# A helical minibinder against a TlpA family disulfide reductase

The target was a TlpA family protein disulfide reductase from Saprospiraceae. Its binding site lay around a tryptophan next to the cysteine pair, taking in nearby hydrophobic side chains and a loop with backbone groups available for hydrogen bonding.

Target sequence: MRNLILALTAIFLSSFTSAPLKQFPQISLKTIQGQNYSLEKTFAKNKLTIVDFWATWCGPCKKELDAIKSHYKEWKGKGVELVAVTIDDAQALNKVMPMVQQKQWEYTIVSDVNKQSLANLGFSSIPQTYIVNQKGEIVYTHPGYTPGDEKELAKKISELLK

Starting binder, 76 residues: QETEEERLERLRRAFIFYMQREYYERLEGRGDDEEFERFARRANEFFDKNPSLEEIEEYKREFLRELDELQEEYRQ

Here is the predicted structure of the unmutated complex.
């Protein structure tokens, strides 16, 4: 019986008193025009920020961003910003804005050409979605996209705005 | 200092991302999301076995061979 399980549990239980929320890491982002972009300033000036990692080649990313489009006008009016971070290679960046225009996406579009986000956030595929509060704390994480996930995202946004 | 476990996890993440990009780019928008999820699931199972670099390279060749077959199938 025994055990080291109880000792490890006790150590872990002394930590169960609500660990601090994880901070969104500093990642060097750029606008499509190559200017530095600050997520920290975006977090601070909005009630919530959705950070969504995508690429022009990513089918499920485009399906997700299309599905979010009908919700975003309402969210924007309530102080929610969506930052769509492309991880396209530098040579593909010229495809980004034509696609955004054709899709009529009204999101903020920025790039992570060096793909720092995969390493710093520890995800292996896209889309990857975070909701981040004004303190830069991650309050929601969702990997991937299946039709209907945008409804769960809308529910979460509504809960967090209360 | 990166441990061996951390290095293998970094390689797994990079490999699955490589697979996703190759899958969607080569199929030029004709890809099936559930099909890719099956490729990703198999790759995760493979990496769960702590493969050597040589085994990872062989797995990559097998993935690319399967992808070539899918490209041919989708050209119809």
């Amino acid at each position: 019986m025994r055990n080291l399980i109880l000792a490890l549990t006790a150590i872990f239980l002394s930590s169960f008193t609500s660990a601090p929320l994880k901070q969104f890491p500093q990642i060097s982002l750029k606008t499509i025009q190559g200017q530095n972009y600050s997520l920290e300033k975006t977090f601070a000036k909005n009630k919530l920020t959705i950070v969504d990692f995508w690429a022009t080649w990513c089918g499920p990313c485009k399906k997700e961003l299309d599905a979010i489009k009908s919700h975003y006008k309402e969210w924007k009016g309530k102080g929610v910003e969506l930052v769509a971070v492309t991880i396209d290679d530098a040579q593909a960046l010229n495809k980004v804005m034509p696609m955004v225009q054709q899709k009529q996406w009204e999101y903020t579009i920025v790039s992570d050409v060096n793909k720092q986000s995969l390493a710093n956030l520890g995800f292996s595929s896209i889309p990857q979605t975070y909701i981040v509060n004004q303190k830069g704390e991650i309050v929601y994480t969702h990997p991937g996209y299946t039709p209907g996930d945008e409804k769960e995202l809308a529910k979460k946004i509504s809960e967090l705005l209360k | 200092q990166e441990t061996e476990e951390e290095r293998l996890e970094r390689l797994r993440r990079a490999f699955i991302f490589y697979m996703q990009r190759e899958y969607y780019e080569r199929l030029e928008g004709r890809g099936d999301d559930e099909e890719f999820e099956r490729f990703a699931r198999r790759a995760n199972e493979f990496f769960d076995k702590n493969p050597s670099l040589e085994e990872i390279e062989e797995y990559k060749r097998e993935f690319l061979r399967e992808l070539d077959e899918l490209q041919e199938e989708y050209r119809q």

All structures and binding outcomes described here were computed, and none was measured in an experiment.

The binder met the target mainly through helix 1. Its R13 and I16 lay against the target loop around S124, while F17 reached target W57, I87, K115 and L118. Binder Q20 hydrogen-bonded to the backbone of target I126 and joined binder R21, Y24 and E25 around target W57. From helix 2, D33 touched target P60 and formed a salt bridge with target K63. Each mutant was made from, and compared with, the best design so far, called the template.

## The surroundings of target W57, and binder helix 3

R21T/E25W was predicted to be severely damaging. In the template, both binder residues rested against target W57, and R21 also formed a salt bridge with target D89. The mutant could not be placed reliably on the target. A short, β-branched threonine may have covered the indole poorly, or the added tryptophan may have crowded it.

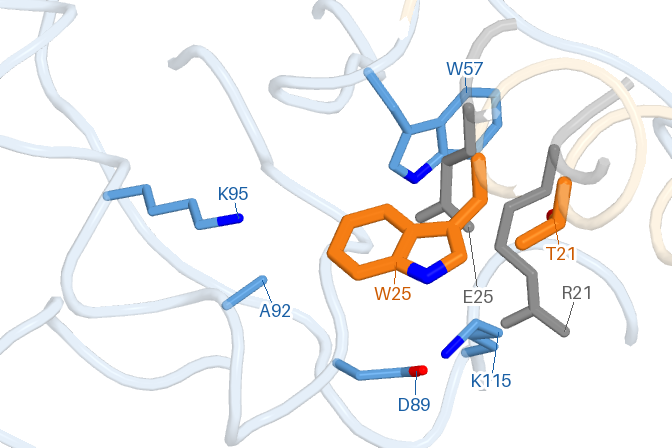
R21T/E25W near target W57, D89 and K115, with old side chains in gray, new ones in orange and target residues in blue. Only one of the repeated predictions is pictured each time, with dashes for its possible hydrogen bonds; some don't hold up in repeat predictions, and the text doesn't count them.

E55D/L64E left predicted binding essentially unchanged. Both positions were on binder helix 3 and had no lasting contact with the target before or after, which probably explained why a shorter acid and an added negative charge mattered so little. The edits were not kept.

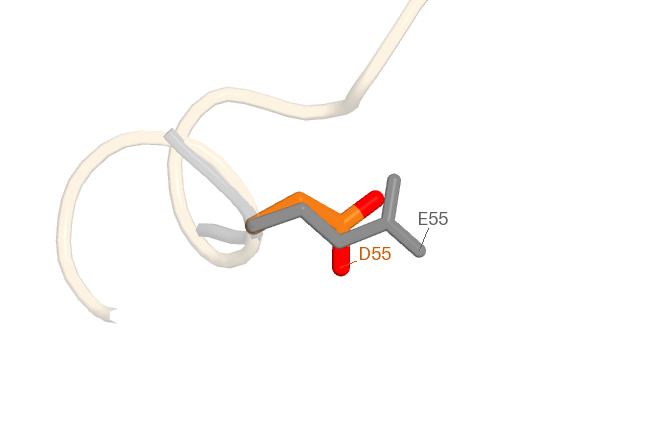
The binder's E55D edit, with no target residue near enough to be drawn.

Q20Y/R21I was expected to reduce affinity sharply. Binder Q20 had fitted against target W57, S125 and I126 while bonding to the I126 backbone, and R21 had reached target W57 and D89. No dependable binding arrangement emerged for the mutant. Tyrosine probably could not reproduce the amide's hydrogen-bond geometry, although the shorter, branched isoleucine could also have been responsible.

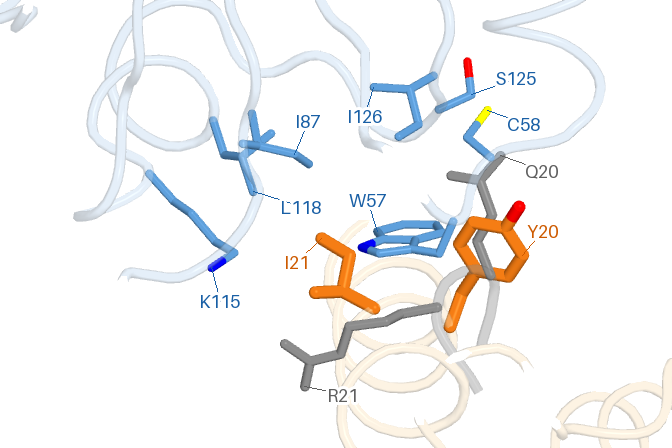
Q20Y/R21I beside target W57, K115, S125 and I126.

With R21E/E25H, predicted binding was reduced. Both new side chains still touched target W57, and binder F17 gained a contact with target S124. However, the salt bridge to target D89 gave way to an acid sitting close to another acid. That repulsion was a plausible cost, though it could not be separated from the effect of the histidine.

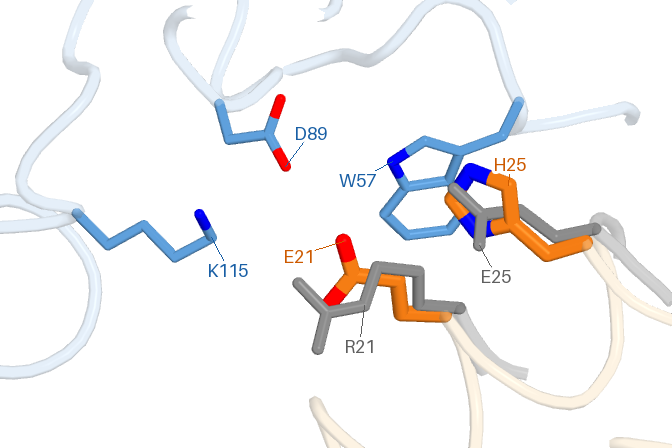
R21E/E25H with target W57, D89 and K115.

## Helix 1 along the target's G122–I126 loop

R13F/Y24S was predicted to be highly damaging. These residues had occupied opposite ends of the helix 1 binding face, R13 against target G122 and S124, and Y24 against target W57 and P60. The mutant's position on the target was uncertain. Serine would offer little of the surface that an aromatic ring lays against proline, and phenylalanine would lack arginine's flexibility and polar tip.

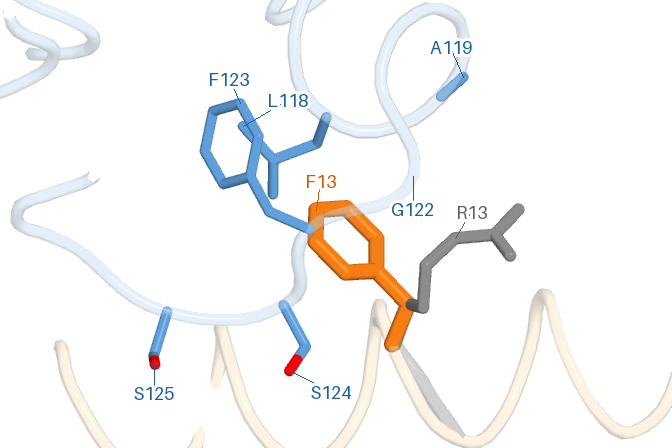
R13F, with the mutant laid onto the template's pose, near target G122, F123 and S124.

F17M/R21K was expected to enhance affinity. Binder M17 kept the contacts with target W57, I87 and L118, along with the backbone-to-backbone hydrogen bond to S124. It gave up target K115 and reached F123, S125 and I126, suggesting that a flexible thioether chain followed this surface more closely than a rigid ring.

Binder K21 stayed against target W57, losing the salt bridge with target D89 but also the close approach to the like-charged target K115. Either edit could have supplied the gain, and both were carried into the new template.

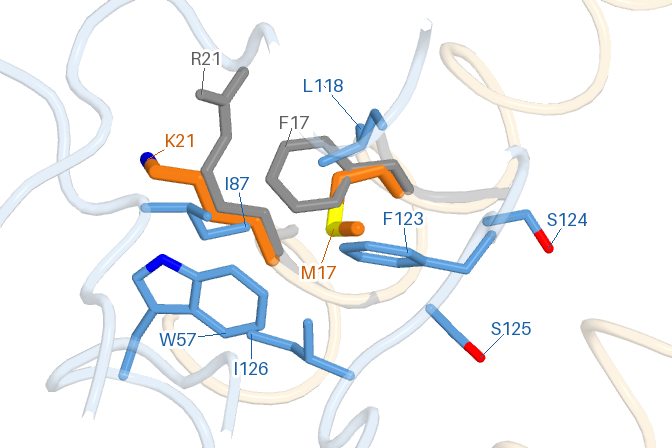
F17M/R21K among target W57, I87, L118 and F123 through I126.

Predicted binding was reduced for I16L/K21A. Binder L16 still met target S124, and A21 still met target W57. Elsewhere, binder M17 lost its contact with W57, and binder Y24 lost one that the template made with target G59. Trimming lysine to a methyl group, or changing the branching at position 16, may have altered how the helix sat.

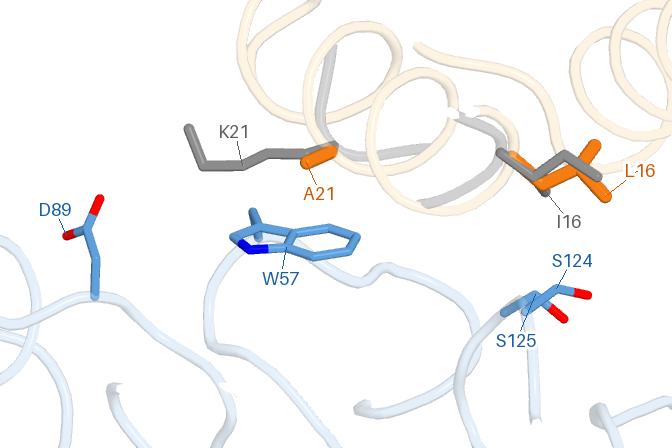
I16L/K21A with target W57, D89, S124 and S125.

R13F/I16R was expected to reduce affinity greatly. Binder F13 touched target G122 and S124 just as arginine had, and R16 added target S125 to the existing S124 contact. The contacts alone did not explain so large a loss.

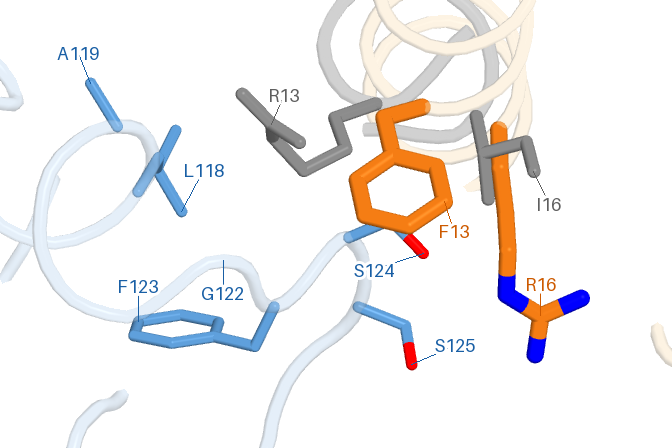
R13F/I16R alongside target G122, F123, S124 and S125.

## The hydrophobic patch at target I87 and L118, and positions beyond it

M17L/E25F was predicted to be damaging. Binder L17 retained target W57, I87 and L118 and the backbone bond to S124, but no longer reached F123, S125 or I126. Binder F25 made no stable contact, whereas glutamate had touched target W57. Leucine's shorter reach and the loss at position 25 were both plausible causes, and a new salt bridge from binder K21 to target D89 did not make up the difference.

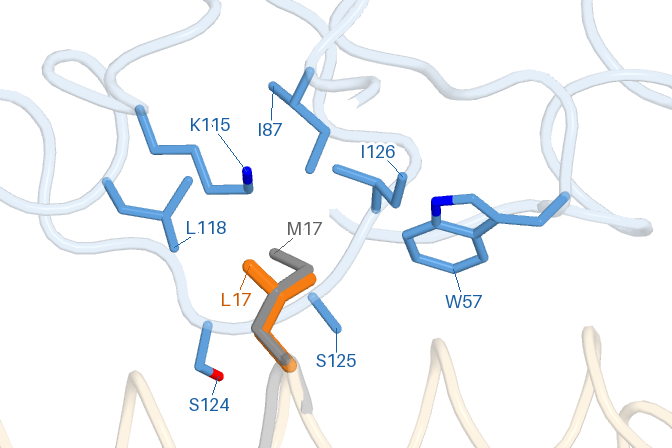
M17L with target W57, I87, L118 and S124 through I126.

For M17Q/E25A, predicted binding was greatly reduced. Of methionine's target partners, glutamine kept only I87, and the backbone bond to target S124 disappeared. Binder A25 only grazed target W57. Binder R13 gained a hydrogen bond to the target L118 backbone, and K21 paired with target D89. Because glutamine is close to methionine in length, its retreat suggested that a polar amide suited this hydrophobic patch poorly, though the alanine may have contributed.

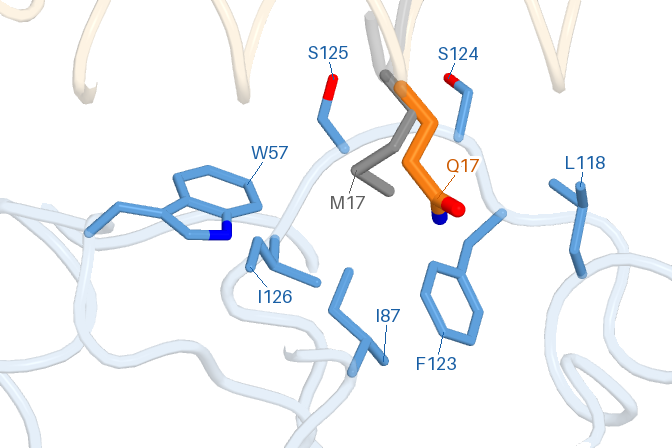
M17Q with target W57, I87, L118 and F123 through I126.

E5A/N44D was predicted to be tolerated, with no clear gain or loss. Neither position, on binder helices 1 and 2 respectively, engaged the target consistently in either design. Binder Y24 lost its contact with target G59 at no evident cost. The template stayed as it was.

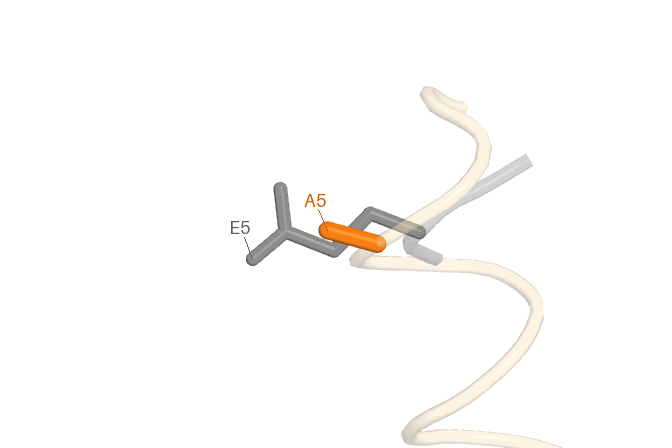
The binder's E5A edit, with no target residue within drawing distance.

M17L/K21L was expected to reduce affinity substantially. In the template, M17 had spanned the target's hydrophobic patch and adjoining loop, and K21 had lain against target W57. The mutant yielded no trustworthy complex. Since M17L had still docked when paired with E25F, the leucine at position 21, or the two leucines together, seemed the likelier source of the additional loss.

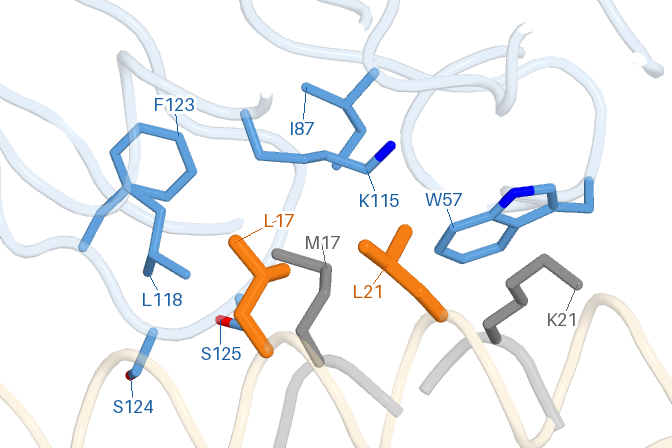
M17L/K21L near target W57, I87, K115 and L118.

## The edges of the helix 1 face and the outlying positions

R13I/K21W was predicted to be very damaging. Binder R13 had lain along target G122 and S124, and K21 along target W57, but the mutant's placement was too uncertain to assign new contacts. Both edits exchanged a long, flexible cation for a stiffer hydrophobic side chain, so shape or charge could have been the problem at either site.

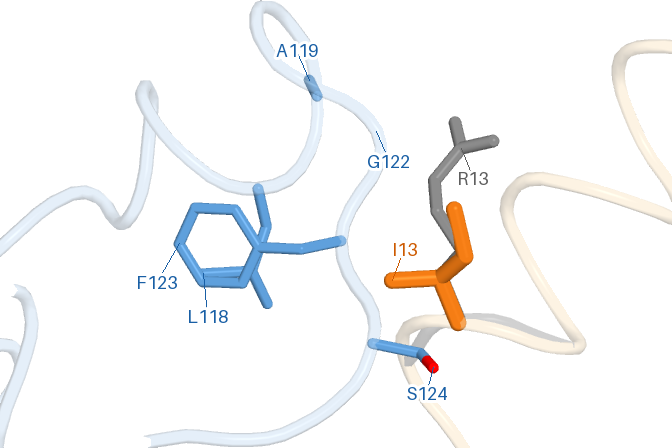
R13I, with the mutant superimposed on the template's pose, near target L118, G122 and S124.

Predicted binding was strongly reduced by R13Y/E25K. Binder Y13 kept target G122 and S124 and spread onto L118, A119 and F123. Binder K25 still touched target W57, and K21 gained a salt bridge with target D89. At the far edge, however, binder Y24 lost target G59 and binder D33 lost its salt bridge with target K63. The ring or the charge reversal may have shifted the binder, enlarging one end of the interface at the other's expense.

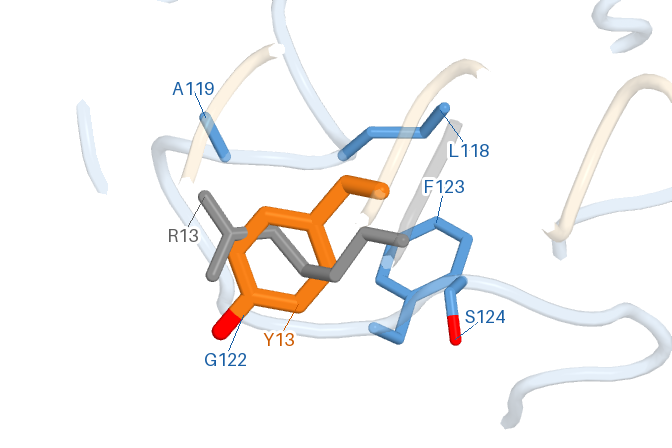
R13Y with target L118, A119, G122, F123 and S124.

F15L/Y74R was predicted to be advantageous. Neither position 15 on binder helix 1 nor position 74 on helix 3 held a persistent target contact before or after, although binder R13 gained one with target F123. The contacts offered little further explanation; an indirect effect on the binder's fold or surface charge was possible. Both edits were carried into the template.

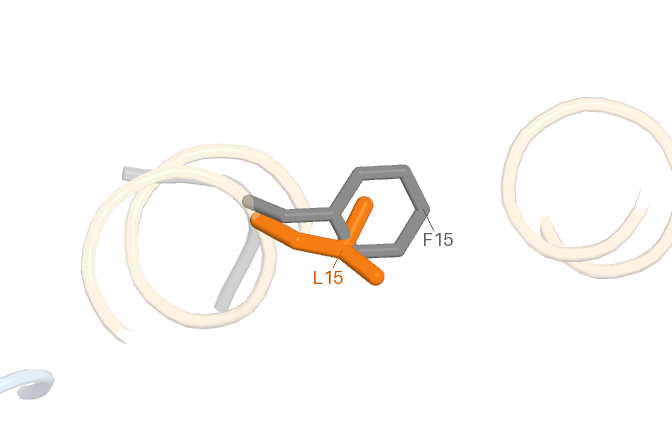
The binder's F15L edit, with no target residue close enough to appear.

R13Q/I16F was expected to reduce affinity. Binder Q13 left target G122, touched L118, F123 and S124, and hydrogen-bonded to the backbones of L118 and F123. Binder F16 remained against target S124, but M17 lost its backbone bond to that serine. The new hydrogen bonds may have come with a less suitable alignment of helix and loop, caused by either edit.

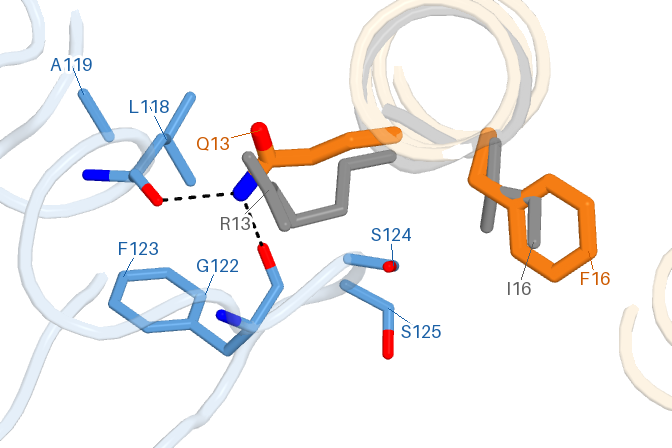
R13Q/I16F beside target L118, G122, F123 and S124.

With Q20I/Y24F, predicted binding was severely reduced. Binder Q20 had bonded to the target I126 backbone, and Y24 had covered target W57, G59 and P60. No reliable docking was found for the mutant. Isoleucine has no side-chain group for that hydrogen bond, making it the more likely cause, although removal of the tyrosine hydroxyl was not tested alone.

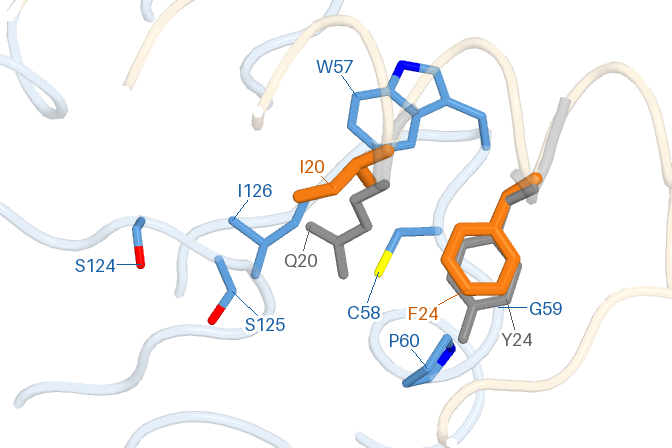
Q20I/Y24F with target W57, G59, P60, S125 and I126.

## The interface as a whole

The best design overall carried F15L/F17M/R21K/Y74R. Its predicted binding was improved over the starting binder, and its interface was modelled with confidence.

Final binder: QETEEERLERLRRALIMYMQKEYYERLEGRGDDEEFERFARRANEFFDKNPSLEEIEEYKREFLRELDELQEERRQ

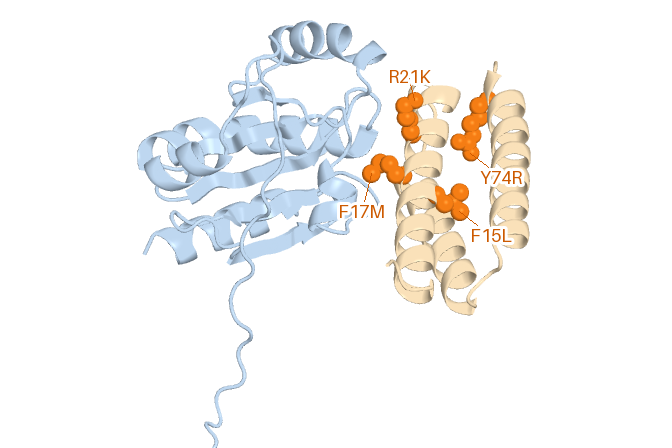
The whole final complex, with the target in pale blue, the binder in pale orange and side chains that differ from the start as orange spheres.

The predictions favored a helix lying across target W57 and the G122–I126 loop, with hydrogen bonds from the binder M17 backbone to the target S124 backbone and from binder Q20 to the target I126 backbone. Because edits always came in pairs, preferences at single positions remained inferences.

At binder position 17, the favored side chain was flexible and hydrophobic: methionine, which in the final complex touched target W57, I87, L118 and S125. Position 20 favored the glutamine amide, and position 21 a long cation against target W57, for which a salt bridge to target D89 appeared optional. Binder Y24 supplied a ring over target W57, G59 and P60, with E25 also beside W57. Binder R13 and I16 lined the loop, and D33 paired with target K63.

The predictions argued against leucine or glutamine at binder position 17, tyrosine or isoleucine at 20, and small, acidic or bulky hydrophobic residues at 21. Every mutant that replaced binder R13, I16, Y24 or E25 also fared worse, even when it added contacts. Positions away from the target left more room for change, while on the binding face the predictions favored keeping both hydrogen bonds to the loop backbone and the close fit around target W57.